Scientist: The target is a DUF86 domain-containing protein.
Target sequence: MSREYNLYLRDILEAIGRINRYTRGMNYEEFLANDLVQGGVIRNLMVIGEAVKLIPEPLKCEHADISWRKIAGMRDILIHAYFGIHNEII
Starting VH and VL sequences: VH: EVQLVQSGGGLVKPGGSLRLSCAASGITFSRSIMSWVRQAPGKGLEWVSVIFSGDYINYADSVKGRFTISRDNSKNTLYLQMNSLRAEDTAVYYCARIDLLIFEGPYFDYWGQGTLVTVSS VL: DIQMTQSPSSLSASVGDRVTITCRASQSIGSDLNWYQQKPGKAPKLLIYAASNLQSGVPSRFSGSGSETEFTLTISSLHPDDFATYYCQQDYDLTPWTFGQGTKVEIK

Structure prediction before any mutation:
Amino acid sequence: MSREYNLYLRDILEAIGRINRYTRGMNYEEFLANDLVQGGVIRNLMVIGEAVKLIPEPLKCEHADISWRKIAGMRDILIHAYFGIHNEII
Amino acid sequence: EVQLVQSGGGLVKPGGSLRLSCAASGITFSRSIMSWVRQAPGKGLEWVSVIFSGDYINYADSVKGRFTISRDNSKNTLYLQMNSLRAEDTAVYYCARIDLLIFEGPYFDYWGQGTLVTVSS
Amino acid sequence: DIQMTQSPSSLSASVGDRVTITCRASQSIGSDLNWYQQKPGKAPKLLIYAASNLQSGVPSRFSGSGSETEFTLTISSLHPDDFATYYCQQDYDLTPWTFGQGTKVEIK
């Protein structure tokens, strides 16, 4: 039972790890200027969003070491930034 | 050199309106995260509102529905429209830029000089 | 909202003293805490970000430590320029961001 949800937790942690590597030392202004990083980050944020839906709330409480609110907030900000840029593409 | 130069404060009666302005230089304004923070006389700092480069805008509960943050990228200027003002809105209002490292979190790295708003009968 | 509580609310100290200010969060916030200095009539100035990182241009006598719910700002040897009010601020939530009520550091 909990082993099935460990696969989703692993997917989330791996996606966060990829985003951290892609954005190492990068701020919001630099993200807006880098199309390659944006693409890589957006793909991994979509993985996180789908996997988080499949994790029961009690299991999220057990993993308080994961900042679920910060993940959701940052995902929302970066996705809106990405689509804002591409909606205004030249 | 980064500069945030504020204007637009003053005395207003309860229920009145004011618009604050913050002119930015030395930053890429169109890509910057901008915020308003206020400080009531003799009190601490209170976050008011934030605007990102995209569509993300948010407000403190105490001002939501009454205040509107906006920006004009062609003038490098940030605005705060304050409506339905109350005595408790009396404060020095600061504009500030936020530096946000991805998944690290935001901090206020440059501040304007502050603008006093007094709401009094 | 995450509440930030500073202690003490004020303190008196002499030049050369070691000063310690604490900030406590109402929940665990990891290392998502910043420190600001504000002098009378001036805008706040960032000192410390992410609990322990010194902002560029800030003297090395300032340091930050702590994690989770309890954080400390230390001035190893107080200078005349350090008499000011100090604020902590959490950025664990993307919004709302909240500040401590401040700690005033005064002469004597």
Each effect discussed here is judged by an interface score computed with a structure prediction model, so structures and outcomes alike are predictions, not measurements. Residues are numbered straight along each chain. The first mutant carries R31M in CDR-H1 of VH, which trades a long, positively charged side chain for a long, uncharged one. How does it do?

Colleague: R31M is predicted to weaken binding, so Arg31 stays. The contacts can't tell us why, because neither version gives a binding pose firm enough to read. The loss of positive charge may matter, but that is only a guess.

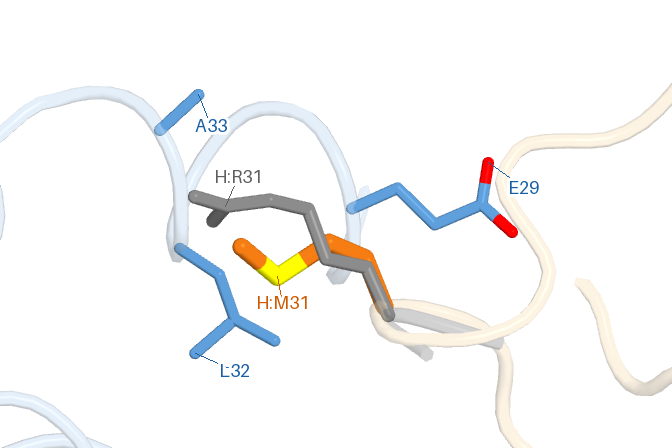
Close-up of R31M in VH, with the old side chain in gray, the new one in orange and the target's Glu29, Leu32 and Ala33 in blue. Each close-up shows one of several predicted models, with close polar atoms joined by dashes; the text goes by what most predictions agree on, which may be fewer bonds.

Scientist: The next change is L100D, in CDR-H3 of VH. It puts a small acid where there is a greasy leucine. What happens?

Colleague: This mutant underperforms the starting design in silico, and the change is dropped. Again there is no trustworthy pose before or after, so no contact accounts for the result. One possibility is that this part of the loop needs an oily side chain, which a charged aspartate cannot replace.

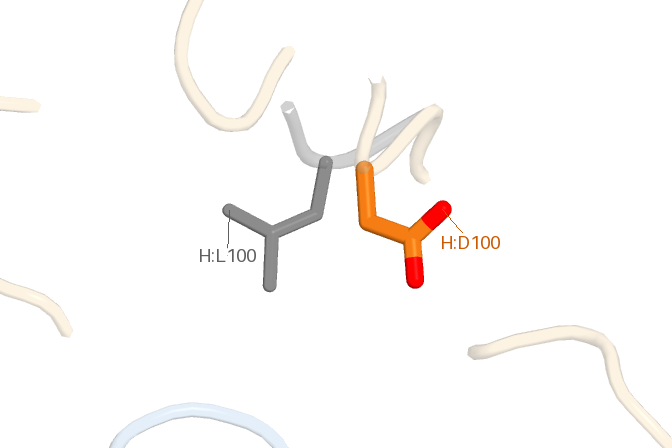
Close-up of L100D in VH, with the old binder laid onto the new pose; no target residue is close enough to be drawn.

Scientist: And F52H, in CDR-H2 of VH? Both side chains are aromatic, but histidine is smaller and more polar.

Colleague: F52H is predicted to destabilize the complex, so Phe52 is kept. The model still doesn't settle on a reliable arrangement with either residue, and the contacts stay silent. Histidine's greater polarity could be the problem, though nothing here confirms it.

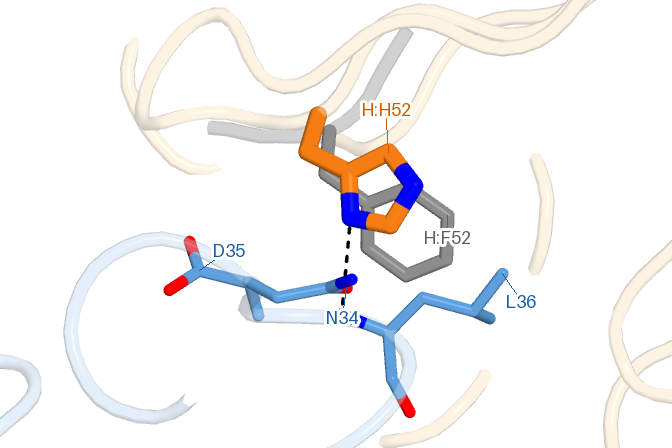
Close-up of F52H in VH, with the old binder laid onto the new pose and the target's Asn34, Asp35 and Leu36 shown.

Scientist: Back to CDR-H3 of VH for D99Y, which replaces a small, negatively charged residue with a large aromatic one. What does the model say?

Colleague: D99Y is predicted to strengthen binding, and it becomes part of the working design. Before the change there is no dependable pose. With it, one can be read, and in it Tyr99 lies against the target's Asn27. A likely reason is that tyrosine offers a broad surface for contact where aspartate offers little.

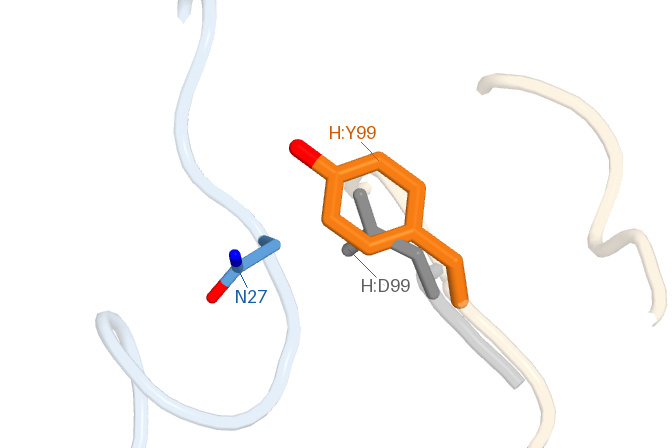
Close-up of D99Y in VH beside the target's Asn27.

Scientist: With Tyr99 in place, the next mutant has Y56S in CDR-H2 of VH, a big ring exchanged for a very small polar side chain. What is the effect?

Colleague: Y56S is predicted to destabilize the complex strongly, so Tyr56 remains. In the working design, Tyr56 rests against the target's Ile77 and His80. With serine, the model loses its grip on the pose altogether. Serine is probably too small to supply the surface that the ring provides.

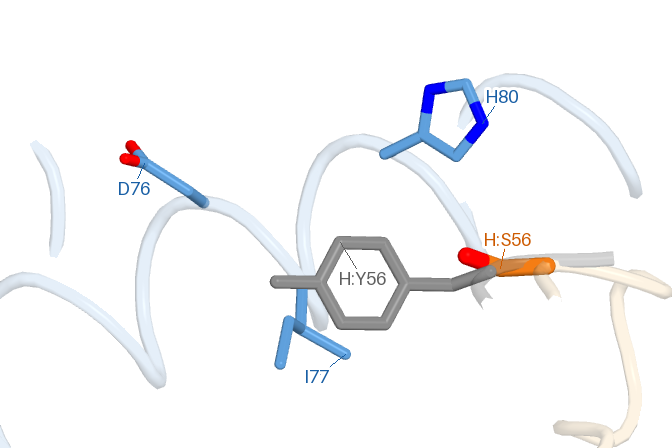
Close-up of Y56S in VH with the target's Asp76, Ile77 and His80.

Scientist: What about I33Y in CDR-H1 of VH? It goes from a compact, branched aliphatic residue to a large aromatic one.

Colleague: That mutant falls far short of the working design in silico, and the change is rejected. Ile33 sits against the target's Tyr28, and after the swap no reliable pose remains. The site may be particular about side-chain shape, and tyrosine's differs greatly from isoleucine's.

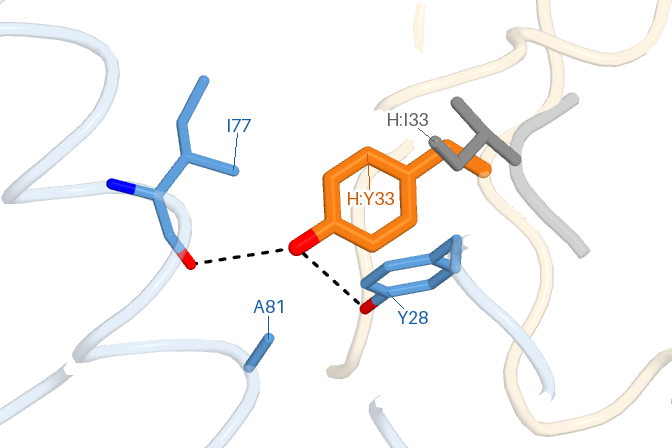
Close-up of I33Y in VH with the target's Tyr28, Ile77 and Ala81.

Scientist: L101Y also brings in a tyrosine, this time in CDR-H3 of VH, two residues along from Tyr99. Does it help or hurt?

Colleague: It is predicted to weaken binding by a wide margin, so Leu101 stays. Leu101 makes contact with the target's Gly25 and Asn27, and the tyrosine version yields no confident arrangement. The larger, more polar side chain may not be accommodated here, even though a tyrosine is welcome at position 99.

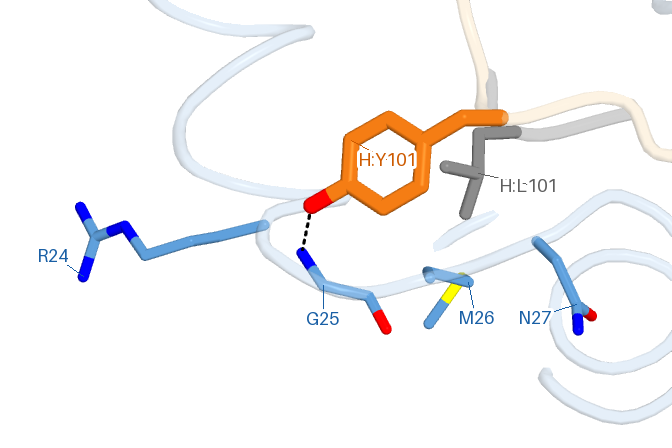
Close-up of L101Y in VH with the target's Arg24, Gly25, Met26 and Asn27.

Scientist: Now R97Q, near the start of CDR-H3 in VH. Glutamine keeps the polarity but not the positive charge. What does that do?

Colleague: Almost nothing: this mutant performs on a par with the working design in silico, and Arg97 is retained. Arg97 forms a salt bridge with the target's Glu29, while Gln97 has no lasting contact with the target. The model apparently gives that ion pair little weight in the overall interface.

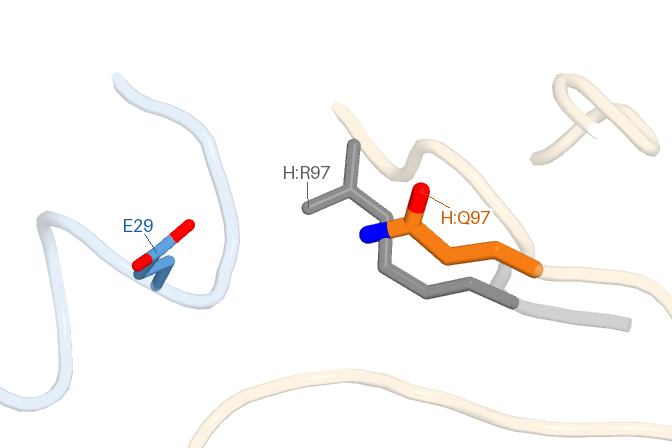
Close-up of R97Q in VH with the target's Glu29.

Scientist: S53V, in CDR-H2 of VH, exchanges a small polar side chain for a slightly larger, hydrophobic one. How does it compare?

Colleague: S53V outperforms the working design in silico and is carried forward. Ser53 touches the target's Tyr28 and also hydrogen-bonds to it through its backbone. Val53 keeps both and adds contacts with Leu32, Ala81 and Ile85. Nearby, Tyr56 picks up Asp76, while Phe52 lets go of Tyr28. Valine's hydrophobic side chain probably suits these largely nonpolar neighbors better than serine's hydroxyl.

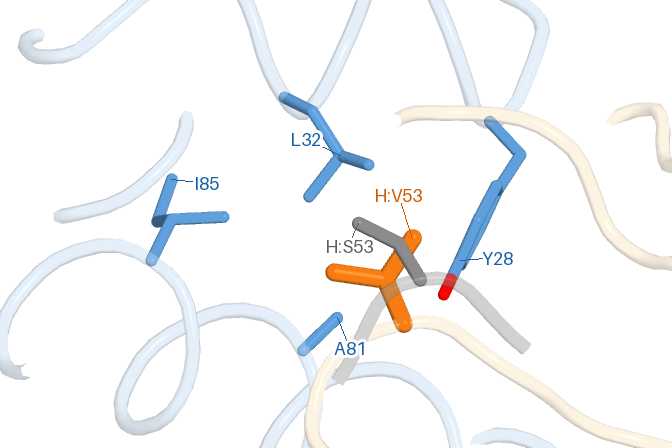
Close-up of S53V in VH with the target's Tyr28, Leu32, Ala81 and Ile85.

Scientist: The next mutant is in VL: D93S, in CDR-L3. It removes a negative charge and leaves a small polar residue. Does the model respond?

Colleague: Hardly. D93S is predicted to leave binding about where it was, and the working design keeps Asp93. The aspartate has a salt bridge with the target's Arg69, and Ser93 makes only slight contact with that residue. Two hydrogen bonds elsewhere in VL also go, from Gln27 to Arg69 and from Asp32 to Ser67. With so many polar contacts lost at so little cost, this edge of the interface seems to contribute modestly to the prediction.

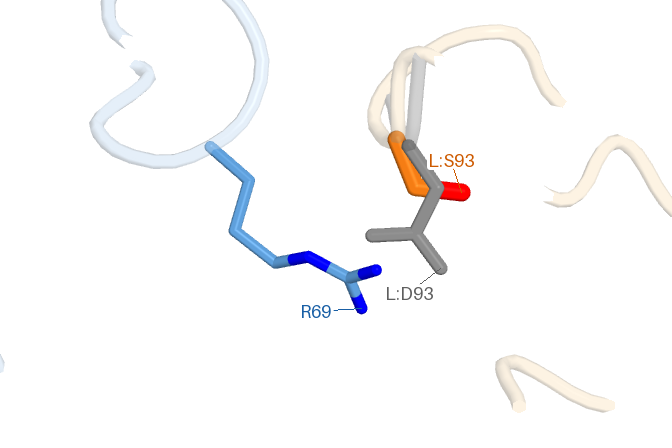
Close-up of D93S in VL with the target's Arg69.

Scientist: Position 56 in VH comes up again, now as Y56N. Asparagine is larger than serine and can still hydrogen-bond. Is that enough?

Colleague: No, Y56N is predicted to destabilize the complex, and Tyr56 stays. The tyrosine lies against the target's Asp76, Ile77 and His80. Asparagine gives up that packing for a single hydrogen bond to Asp76. The new polar contact evidently doesn't make up for the lost aromatic surface.

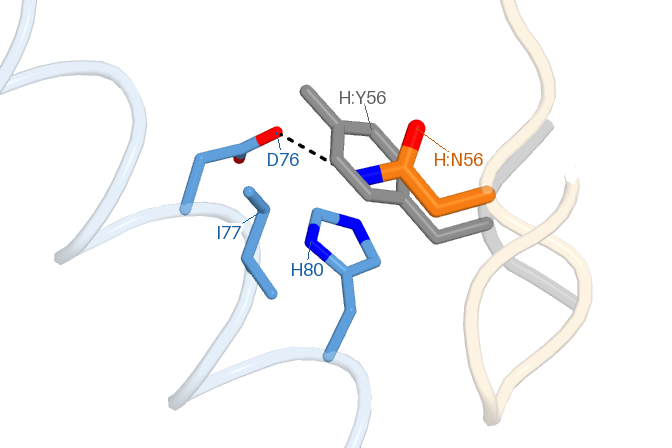
Close-up of Y56N in VH with the target's Asp76, Ile77 and His80.

Scientist: And position 33 in VH returns as I33L. Leucine has the same size and greasiness as isoleucine, with the branch moved. What is the verdict?

Colleague: I33L is predicted to weaken binding greatly, so Ile33 is kept. The listed contacts don't explain it: both residues sit against the target's Tyr28. As with I33Y, a demand for isoleucine's particular shape would fit, but that is an inference.

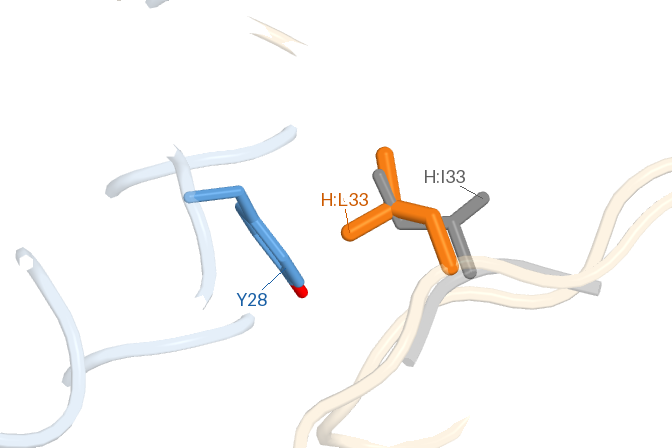
Close-up of I33L in VH with the target's Tyr28.

Scientist: Next is P106I, late in CDR-H3 of VH, where a rigid proline gives way to a flexible hydrophobic residue. What does the model make of it?

Colleague: P106I is predicted to stabilize the complex, and it joins the working design. Pro106 has no steady contact with the target, and Ile106 only grazes Met74, so the direct contact explains little. More changes elsewhere in the loop: Tyr99 gains a hydrogen bond to Asn27, Leu100 reaches Ile77 and Ile102 reaches Phe31. VL, meanwhile, loses Gln27's hydrogen bond to Arg69 and Asp32's contacts with Ser67 and Lys70. Perhaps removing proline's constraint lets the loop settle better.

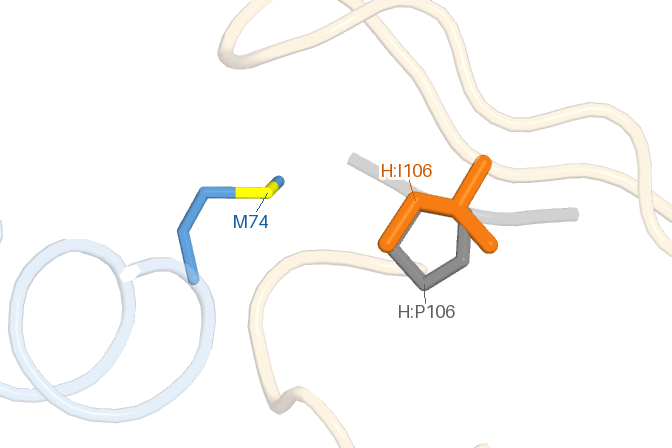
Close-up of P106I in VH with the target's Met74.

Scientist: One more residue at position 56 in VH: Y56T, with a small side chain that is part polar, part methyl. How does it fare?

Colleague: Y56T underperforms badly in silico, and Tyr56 is retained. Its contacts with the target's Asp76, Ile77 and His80 shrink to a faint touch on His80. CDR-H3 shifts too: Phe103 gains Leu45 and Ile106 gains Lys70 and Met74, but Leu100 loses Ile77 and Ile102 loses Asn27. In VL, Leu94 loses Met74. Threonine, like serine and asparagine, is probably too small to do the ring's job.

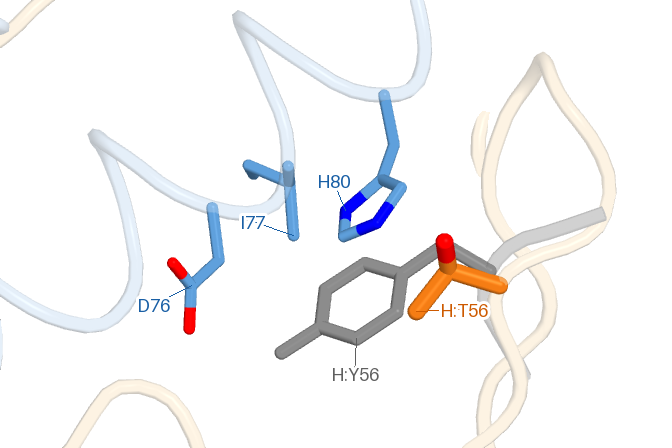
Close-up of Y56T in VH with the target's Asp76, Ile77 and His80.

Scientist: Then R97N, at the CDR-H3 position where glutamine was tried. Asparagine is shorter still, and also uncharged. Any difference?

Colleague: None to speak of; R97N is predicted to bind about as well as the working design, which keeps Arg97. The salt bridge with the target's Glu29 disappears and Asn97 finds no steady partner, although Asp32 in VL gains contact with Lys70. Both uncharged replacements point to the same inference, that this ion pair is dispensable in the model.

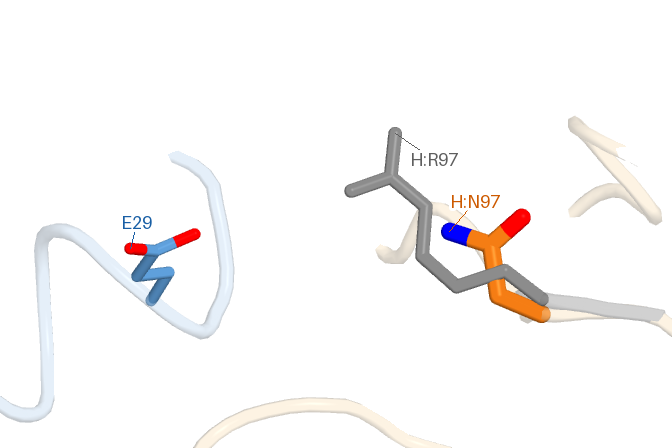
Close-up of R97N in VH with the target's Glu29.

Scientist: Which design comes out on top?

Colleague: The one with D99Y, S53V and P106I, all in VH. It is predicted to bind far better than the starting design, though the model is only moderately confident in its interface.
Final VH and VL sequences: VH: EVQLVQSGGGLVKPGGSLRLSCAASGITFSRSIMSWVRQAPGKGLEWVSVIFVGDYINYADSVKGRFTISRDNSKNTLYLQMNSLRAEDTAVYYCARIYLLIFEGIYFDYWGQGTLVTVSS VL: DIQMTQSPSSLSASVGDRVTITCRASQSIGSDLNWYQQKPGKAPKLLIYAASNLQSGVPSRFSGSGSETEFTLTISSLHPDDFATYYCQQDYDLTPWTFGQGTKVEIK

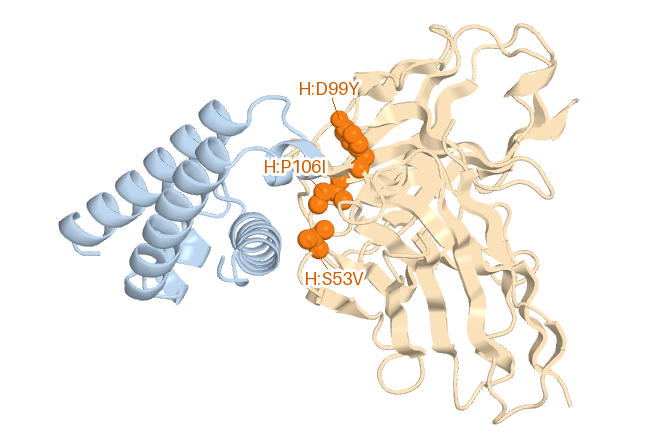
The whole final complex, with the target in pale blue, the binder in pale orange and the side chains that differ from the start as orange spheres.

Scientist: So what does this target want from a binder?

Colleague: The predictions favor a mostly hydrophobic VH surface against the target's helices. In CDR-H2, position 56 wants a tyrosine against Asp76, Ile77 and His80; serine, asparagine and threonine all fall short. Position 53 favors valine over serine, close to Tyr28, Leu32 and Ala81. Position 33, in CDR-H1, favors isoleucine, and neither tyrosine nor leucine substitutes for it.

Scientist: And CDR-H3?

Colleague: Tyrosine is favored at 99, where it meets Asn27, and leucine at 101, by Gly25 and Asn27. Isoleucine beats proline at 106, probably through the loop more than through its own contact. Leu100 now lies against Tyr28, Met74 and Ile77, which fits the poor showing of aspartate there. Arg31 and Phe52 also touch the target in the final model, but those three positions were tested only before a reliable pose existed, so their lessons are tentative.

Scientist: What should be avoided, and what is open?

Colleague: Avoid small or polar replacements for Tyr56, and don't assume that similar greasy residues are interchangeable, as Ile33 shows. The salt bridges from Arg97 to Glu29 and from VL's Asp93 to Arg69 look optional: losing either barely moves the prediction. Those positions may have room for other changes, while the hydrophobic core of the interface is best left intact.